Changing a nanobody at a site of loops and helices

A glutamate on one of the target's loops offers a negative charge to an approaching binder, at a site otherwise built largely from helices and neighbouring loop residues. The target is a gamma-butyrobetaine hydroxylase-like N-terminal domain-containing protein from Pentapetalae, and the binder is a nanobody. All structures and binding outcomes here are computed predictions, with no affinity measurements behind them.

Target sequence: MSEFLRIHSPAVDAKVRSIAGEKVISGRRHVGIMSAEPVGNYGVRIVFDDLHNTGIYSWDYLYHLGSNKFSLMRNYIKTLNKYGLKRDPPRRK

Starting nanobody: QVQLQESGGGLVQAGGSLRLSCAASGRTDSIATEGWFRQAPGKEREFVAAVSLFTDNTYYADSVKGRFTISRDNAKNTVFLQMNSLKPEDTAVYYCAGRILMRISTDESYYDYWGKGTQVTVSS

Here is the predicted structure of the unmutated complex.
Amino acid sequence: MSEFLRIHSPAVDAKVRSIAGEKVISGRRHVGIMSAEPVGNYGVRIVFDDLHNTGIYSWDYLYHLGSNKFSLMRNYIKTLNKYGLKRDPPRRK
Amino acid sequence: QVQLQESGGGLVQAGGSLRLSCAASGRTDSIATEGWFRQAPGKEREFVAAVSLFTDNTYYADSVKGRFTISRDNAKNTVFLQMNSLKPEDTAVYYCAGRILMRISTDESYYDYWGKGTQVTVSS
């Protein structure tokens, strides 16, 4: 799921707003993956169609995300609801 | 089910050193960040230091920068807090905390797993 990988990118987005001291990524429900490029034996770099391209996902990190997908997604939805944020992007571009 | 167990606390003279350990057991694959918090008597619990387990990024509270070092031993699922140049104001119960997210937070409400704490007492 492209959204799931995007919201858990290991790279720090300088433009992501901090909410209560926590960086919460929203509006990415429909984000797509443009490419996934190997980085040696370490992992993959994933390029998203919102132009986020700095995330290098180690194989260990991908395993962590997969093993905890339900808990991570449930907590993400709860956090969005708590702060009035949405998975859907704003209608106006 | 994640269990965190602190050890290495005790009594030390000002200027001395201690090394705290936090051993993780159970479902350790649900931990992506480990940190240390402390609570002095009559005060709120405060952030000390944390490390992101997948990027090795670290972050320290200003009050401990240059004196404390957080590190880890991957083989033993253990995170360490090396505390040097200890001051009486470092006296507190130190808690190990874990987070399912890899992003470090200084806010205790974002930590998912907690140890029972270990007492550190620094005599003047």
């Amino acid at each position: 799921m492209s959204e799931f990988l995007r919201i858990h990118s290991p790279a720090v987005d300088a433009k992501v707003r901090s909410i209560a001291g926590e960086k919460v990524i929203s509006g990415r429900r429909h984000v797509g993956i443009m490419s996934a490029e190997p980085v040696g034996n370490y992992g993959v770099r994933i390029v998203f169609d919102d132009l986020h391209n700095t995330g290098i996902y180690s194989w260990d990190y991908l395993y962590h995300l997969g093993s905890n997908k339900f808990s991570l997604m449930r907590n993400y939805i709860k956090t969005l609801n708590k702060y009035g944020l949405k998975r859907d992007p704003p209608r106006r571009k | 089910q994640v269990q965190l167990q602190e050890s290495g606390g005790g009594l030390v003279q000002a200027g001395g050193s201690l090394r705290l350990s936090c051993a993780a057991s159970g479902r350790t694959d649900s931990i992506a960040t480990e940190g240390w918090f402390r609570q002095a008597p009559g005060k709120e619990r405060e952030f000390v230091a944390a490390v992101s387990l997948f990027t090795d990024n670290t972050y320290y509270a200003d009050s401990v920068k240059g004196r404390f070092t957080i590190s880890r031993d991957n083989a033993k699922n253990t995170v360490f807090l090396q505390m040097n140049s200890l001051k009486p104001e470092d006296t507190a119960v130190y808690y190990c905390a874990g987070r399912i997210l890899m992003r470090i937070s200084t806010d205790e409400s974002y930590y998912d797993y907690w140890g029972k704490g270990t007492q550190v007492t620094v005599s003047s």

Numbering runs sequentially along each chain and follows no antibody scheme. The glutamate is target E22, initially paired with binder R99. Each candidate is made from the incumbent, the best design so far, and its changes are kept only if it replaces that design.

The first candidate combines R27K and S30D in CDR1, where R27 grazes target S67 and N68, and S30 grazes target H64 and N68. Against the target, this form is predicted to perform worse than the incumbent. No reliable pose emerges, and the faint original contacts do not explain why.

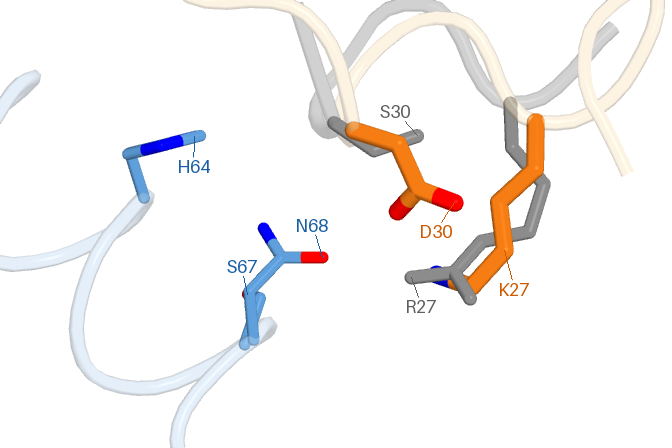
R27K and S30D near target H64, S67 and N68, with old side chains gray, new ones orange and target residues blue. Only one of the repeated predictions is pictured each time, with dashes for its possible hydrogen bonds; the discussion ignores those that don't recur across predictions.

I100N and M102L alter CDR3. I100 hydrogen-bonds through its backbone to target H64 and rests on N68 and L72, while M102 lies against target P10 and Y61. Once both are introduced, the modelled interaction weakens. L102 keeps its partners, but N100 retains only L72, and binder R103 loses its bond to the backbone of target K23. A polar amide may suit this spot poorly, though either change could be responsible.

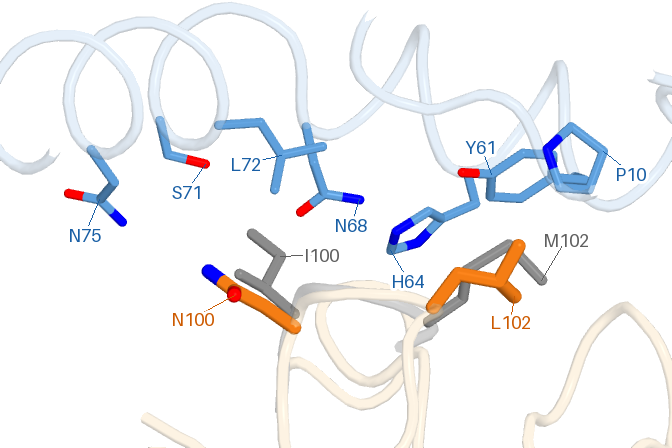
I100N and M102L with target P10, Y61, H64 and L72.

Next, I100L accompanies R103I. I100 has the same helical contacts, and R103 leans on target K23 and bonds to its backbone. The computed comparison with the incumbent comes out worse. The pose shifts, L100 keeps the old contacts and adds target S71, and I103 holds nothing steadily. Losing arginine's hydrogen-bonding tip is a plausible cause, but the pair cannot establish it.

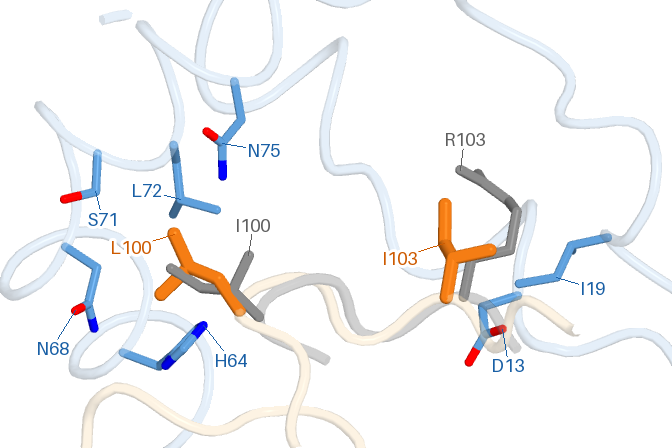
I100L and R103I with target D13, H64, S71 and L72.

R99Q replaces the CDR3 arginine that forms a salt bridge with target E22. This form is expected to bind less well than the incumbent. Q99 finds no lasting partner, although binder R103 gains a bond to the backbone of target S9. Glutamine is shorter and uncharged, so it probably cannot replace the ion pair.

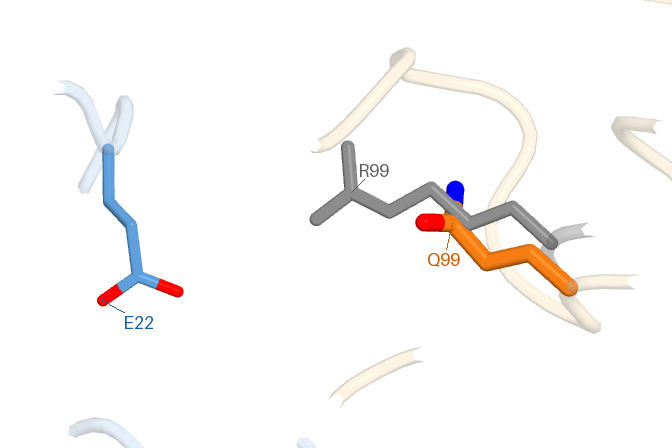
R99Q beside target E22.

L101F changes a CDR3 leucine that only brushes target H8, E22 and L72. With it, the predicted interaction strengthens, giving a new incumbent. F101 settles against H8 and L72, suggesting that the broad ring fills space leucine left open. Binder R103 trades the backbone of target K23 for that of S9, binder S109 and Y110 reach target K82 and T79 respectively, and binder D29 releases target N68.

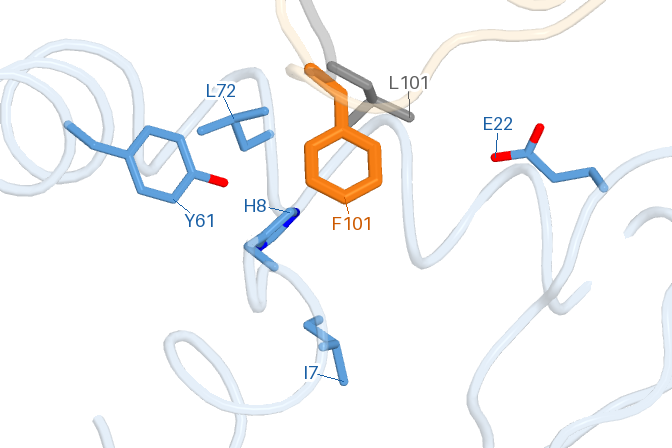
L101F among target I7, H8, Y61 and L72.

F54W and Y110M come together. F54, in CDR2, lies on target D60, Y61 and H64, and Y110, in CDR3, on target E22 and T79. The computed verdict is better, and both are carried forward. W54 covers the same residues with a larger ring, while flexible M110 fits against target T79 and Y83. Binder T106 gains a backbone bond to target A20, binder R103 reaches E22, and binder I100 exchanges target N68 for S71, as CDR1 lets go of H64. Either change, or both, may supply the gain.

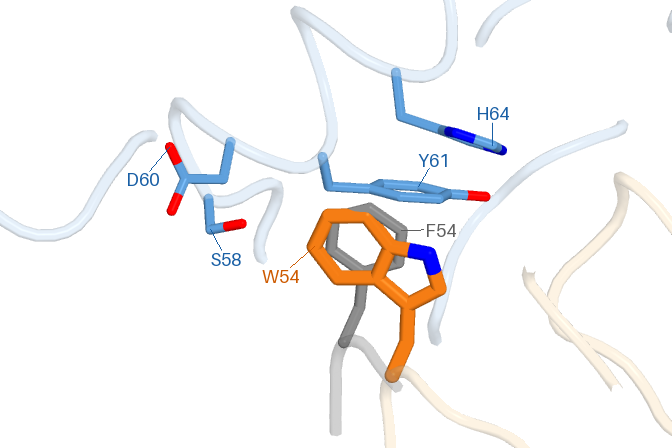
F54W over target D60, Y61 and H64.

I100G removes a side chain now resting on target S71 and L72, at the position whose backbone bonds to H64. The glycine form is predicted to perform worse than the incumbent. That bond survives, but the packing goes, and new backbone bonds from binder D29 and S109 to target H64 and K78 do not make up the difference. Glycine may leave the loop too flexible.

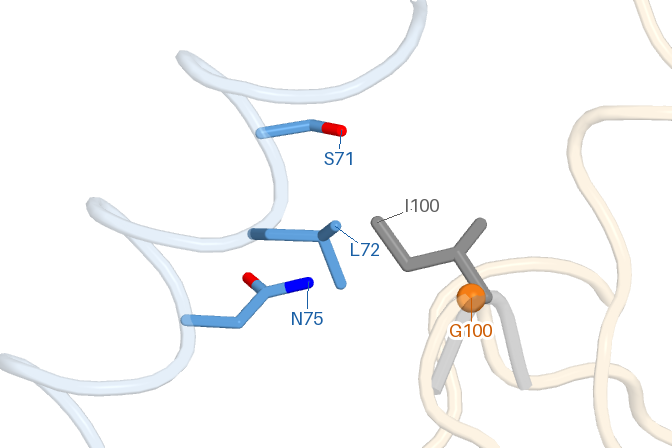
I100G near target S71, L72 and N75.

R103Y replaces an arginine that now bonds to the backbone of target S9 and A11 and lies along E22. Once it is introduced, the modelled interaction weakens sharply. Y103 keeps the S9 bond and touches target V12 and K23, but misses A11. Binder S105 gains a bond to E22, while binder T106 loses target A20. The rigid ring probably disturbs the loop's fit.

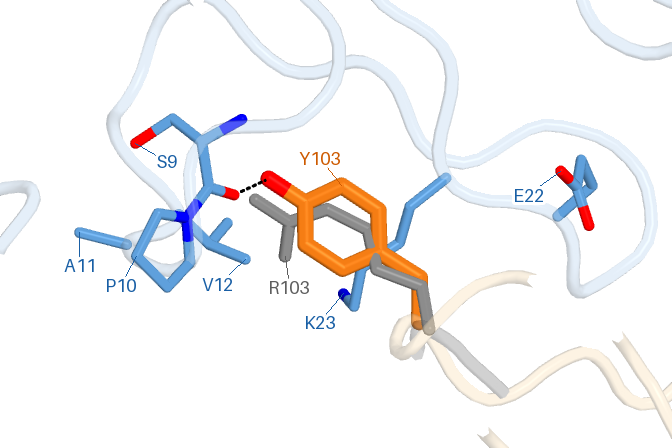
R103Y with target S9, A11, V12, E22 and K23.

I100L returns alone, replacing the isoleucine that touches target S71 and L72 and bonds to H64. The computed comparison comes out better, making this the incumbent. L100 retains only the backbone bond, and binder F101 loses target L72, so the contacts do not explain the gain. Leucine branches farther from the backbone and might ease the loop's shape. The result also casts more suspicion on R103I in the earlier pair, although the background has changed.

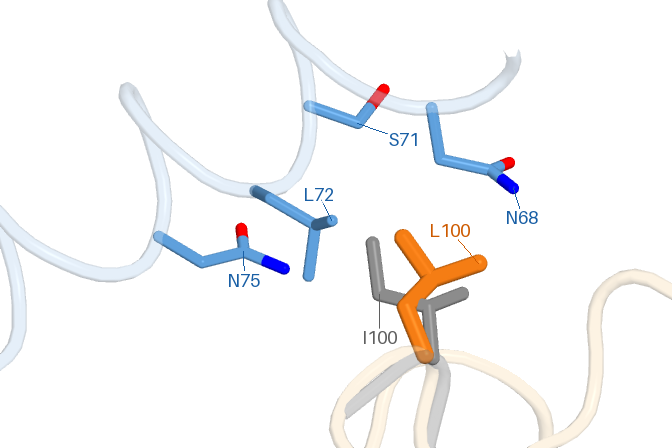
I100L near target N68, S71, L72 and N75.

R103I is now paired with M110N. R103 holds target S9, A11 and E22, and M110 rests on target T79 and Y83. This form is expected to bind far less well than the incumbent, and no dependable pose is found. One change removes hydrogen-bond donors and the other makes a nonpolar contact polar, so either could be costly.

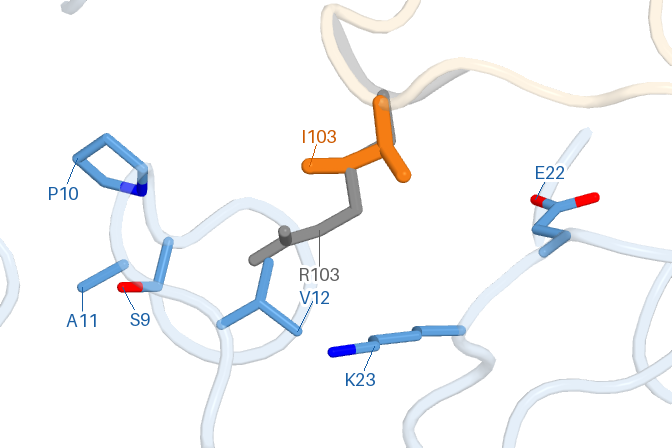
R103I with target S9, A11 and E22.

R103K and D112V replace that same arginine, at target S9, A11 and E22, and a CDR3 aspartate bonded to target N75. The predicted interaction weakens greatly. K103 still lies on E22 but makes neither backbone bond, and V112 has no steady partner. Positive charge alone may not substitute for arginine's forked tip, though the lost N75 bond could also matter.

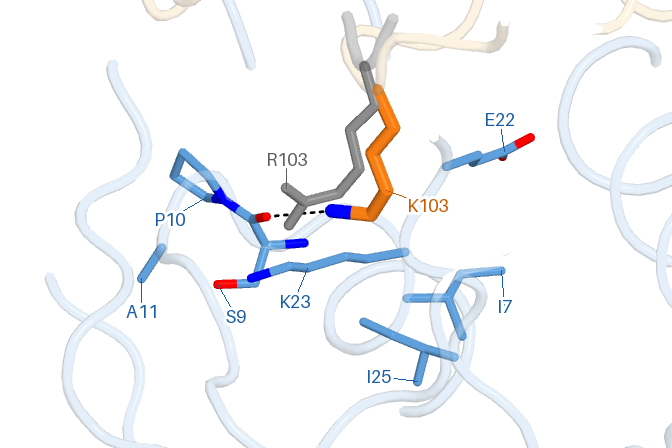
R103K with target S9, A11 and E22.

R99L puts a nonpolar side chain in place of the salt-bridge partner of target E22. Set against the incumbent, the computed result is far worse. L99 has no stable contact, and binder R103, T106 and D107 lose contacts with target E22, A20 and Y83 respectively, while binder S109 and M110 pick up target K78. The salt bridge may help position much of CDR3.

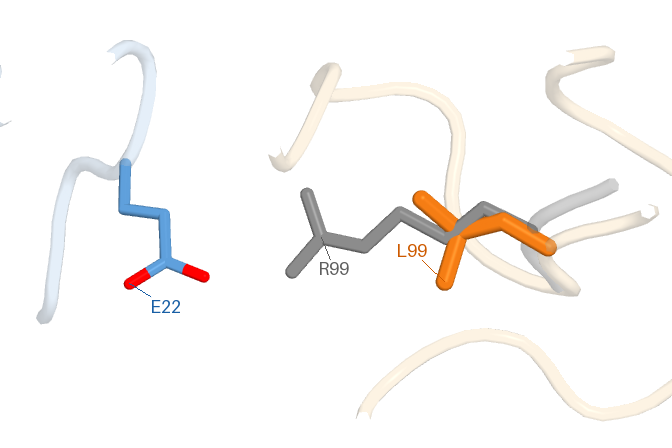
R99L beside target E22.

R99M and S105W change both the partner of target E22 and a CDR3 serine that skims target A20 and E22. The new form is predicted to perform far worse than the incumbent, with no trustworthy pose. The missing charge fits the other results at position 99, but tryptophan's bulk may contribute.

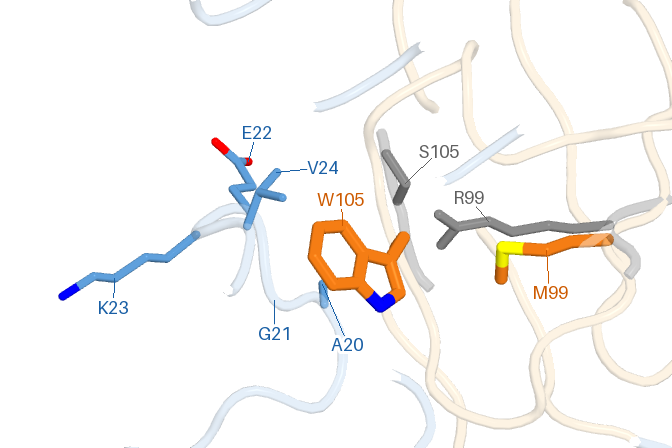
R99M and S105W with target A20, E22 and V24.

M102W and S109N replace the methionine on target P10 and Y61 and the serine bonded to target K82. Once they are introduced, the modelled interaction weakens severely, and the pose becomes uncertain. Tryptophan could crowd a space that suits a slender chain, but its effect cannot be separated from the asparagine's.

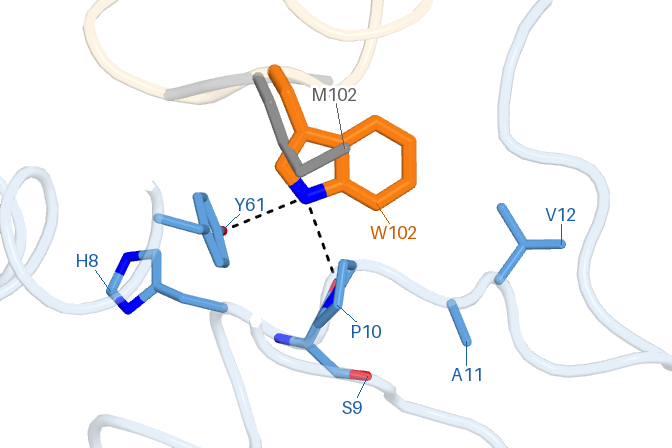
M102W among target H8, P10 and Y61.

R103G strips away the side chain engaging target S9, A11 and E22. The computed verdict is worse than the incumbent. G103 scarcely reaches E22, while binder S105 moves against it and binder D29 regains target H64. The lost backbone bonds are the likely cost. The penalty is milder than tyrosine's on an earlier incumbent, perhaps because a gap is easier to accommodate than an ill-fitting ring.

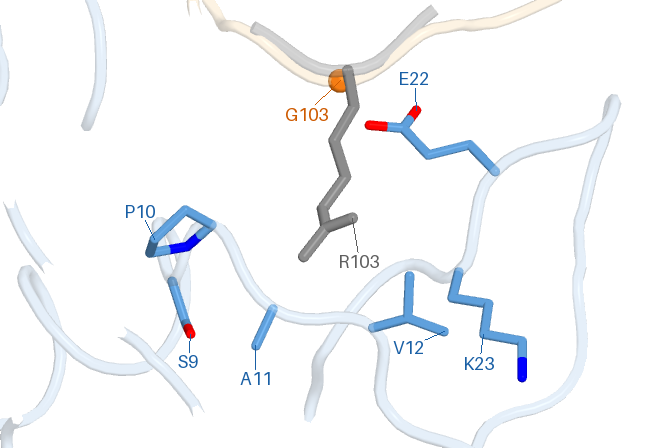
R103G with target S9, A11 and E22.

D107L replaces a CDR3 aspartate that forms a salt bridge with target K82 and a hydrogen bond with Y83. This form is expected to bind far more poorly than the incumbent, and it has no convincing pose. Leucine is similar in shape but can make neither interaction, which points to the carboxylate as the important feature.

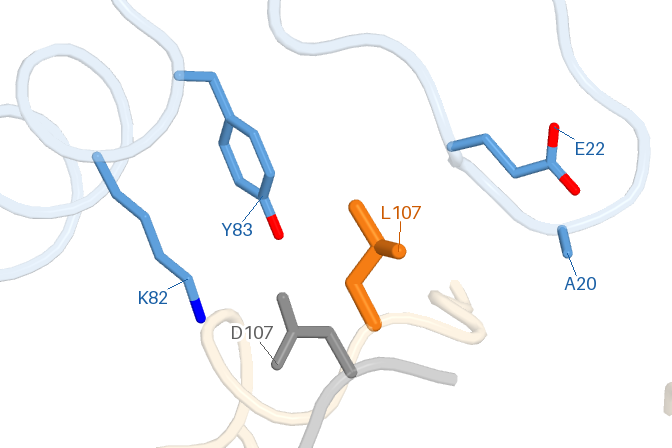
D107L near target K82 and Y83.

S105Y enlarges the serine that lightly touches target A20 and E22. With it, the predicted interaction weakens markedly. Y105 packs against target E22 and V24 and bonds to the V24 backbone, and binder Y59 and L100 add contacts. However, binder R99 loses its salt bridge and binder T106 its bonds to A20. The ring appears to win its contacts by displacing more valuable ones.

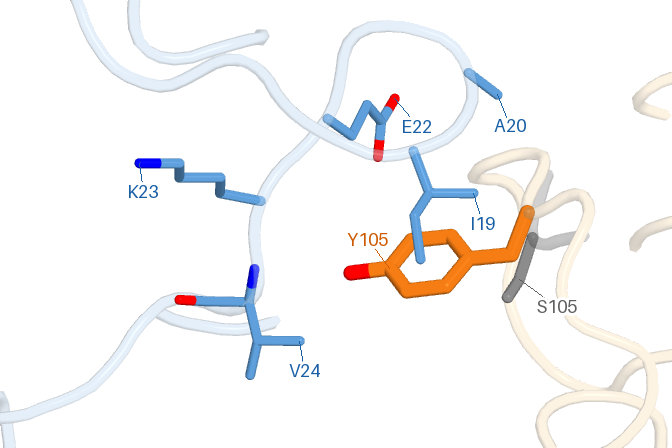
S105Y with target A20, E22 and V24.

The best design overall carries F54W, I100L, L101F and Y110M. It is predicted to bind far better than the starting nanobody, and its interface is modelled with confidence.

Final nanobody: QVQLQESGGGLVQAGGSLRLSCAASGRTDSIATEGWFRQAPGKEREFVAAVSLWTDNTYYADSVKGRFTISRDNAKNTVFLQMNSLKPEDTAVYYCAGRLFMRISTDESMYDYWGKGTQVTVSS

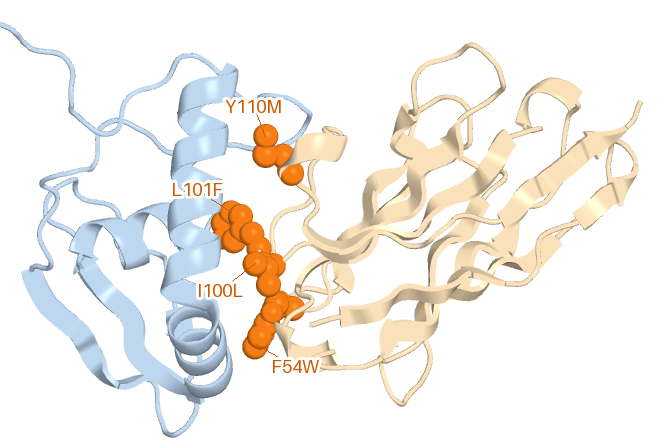
The final complex, with the target pale blue, the binder pale orange and side chains that differ from the start as orange spheres.

For this target, the predictions favor a CDR3 with well-placed charged side chains: arginine at 99 for target E22, arginine at 103 for the backbone of target S9 and A11, and aspartate at 107 for target K82 and Y83. They also favor phenylalanine at 101 against target H8, and leucine at 100, whose backbone meets target H64.

Binder W54 on target D60, Y61 and H64 and binder M110 on target T79 and Y83 are supported only as a pair. Binder M102, T106, S109 and D112 complete the modelled interface at target P10 and Y61, A20, K82 and N75 respectively, though none is tested alone. The predictions argue against removing the charges at 99, 103 or 107, putting glycine at 100, or placing large rings at 103 or 105, where added contacts come at the expense of existing ones along the target loop carrying A20 and E22.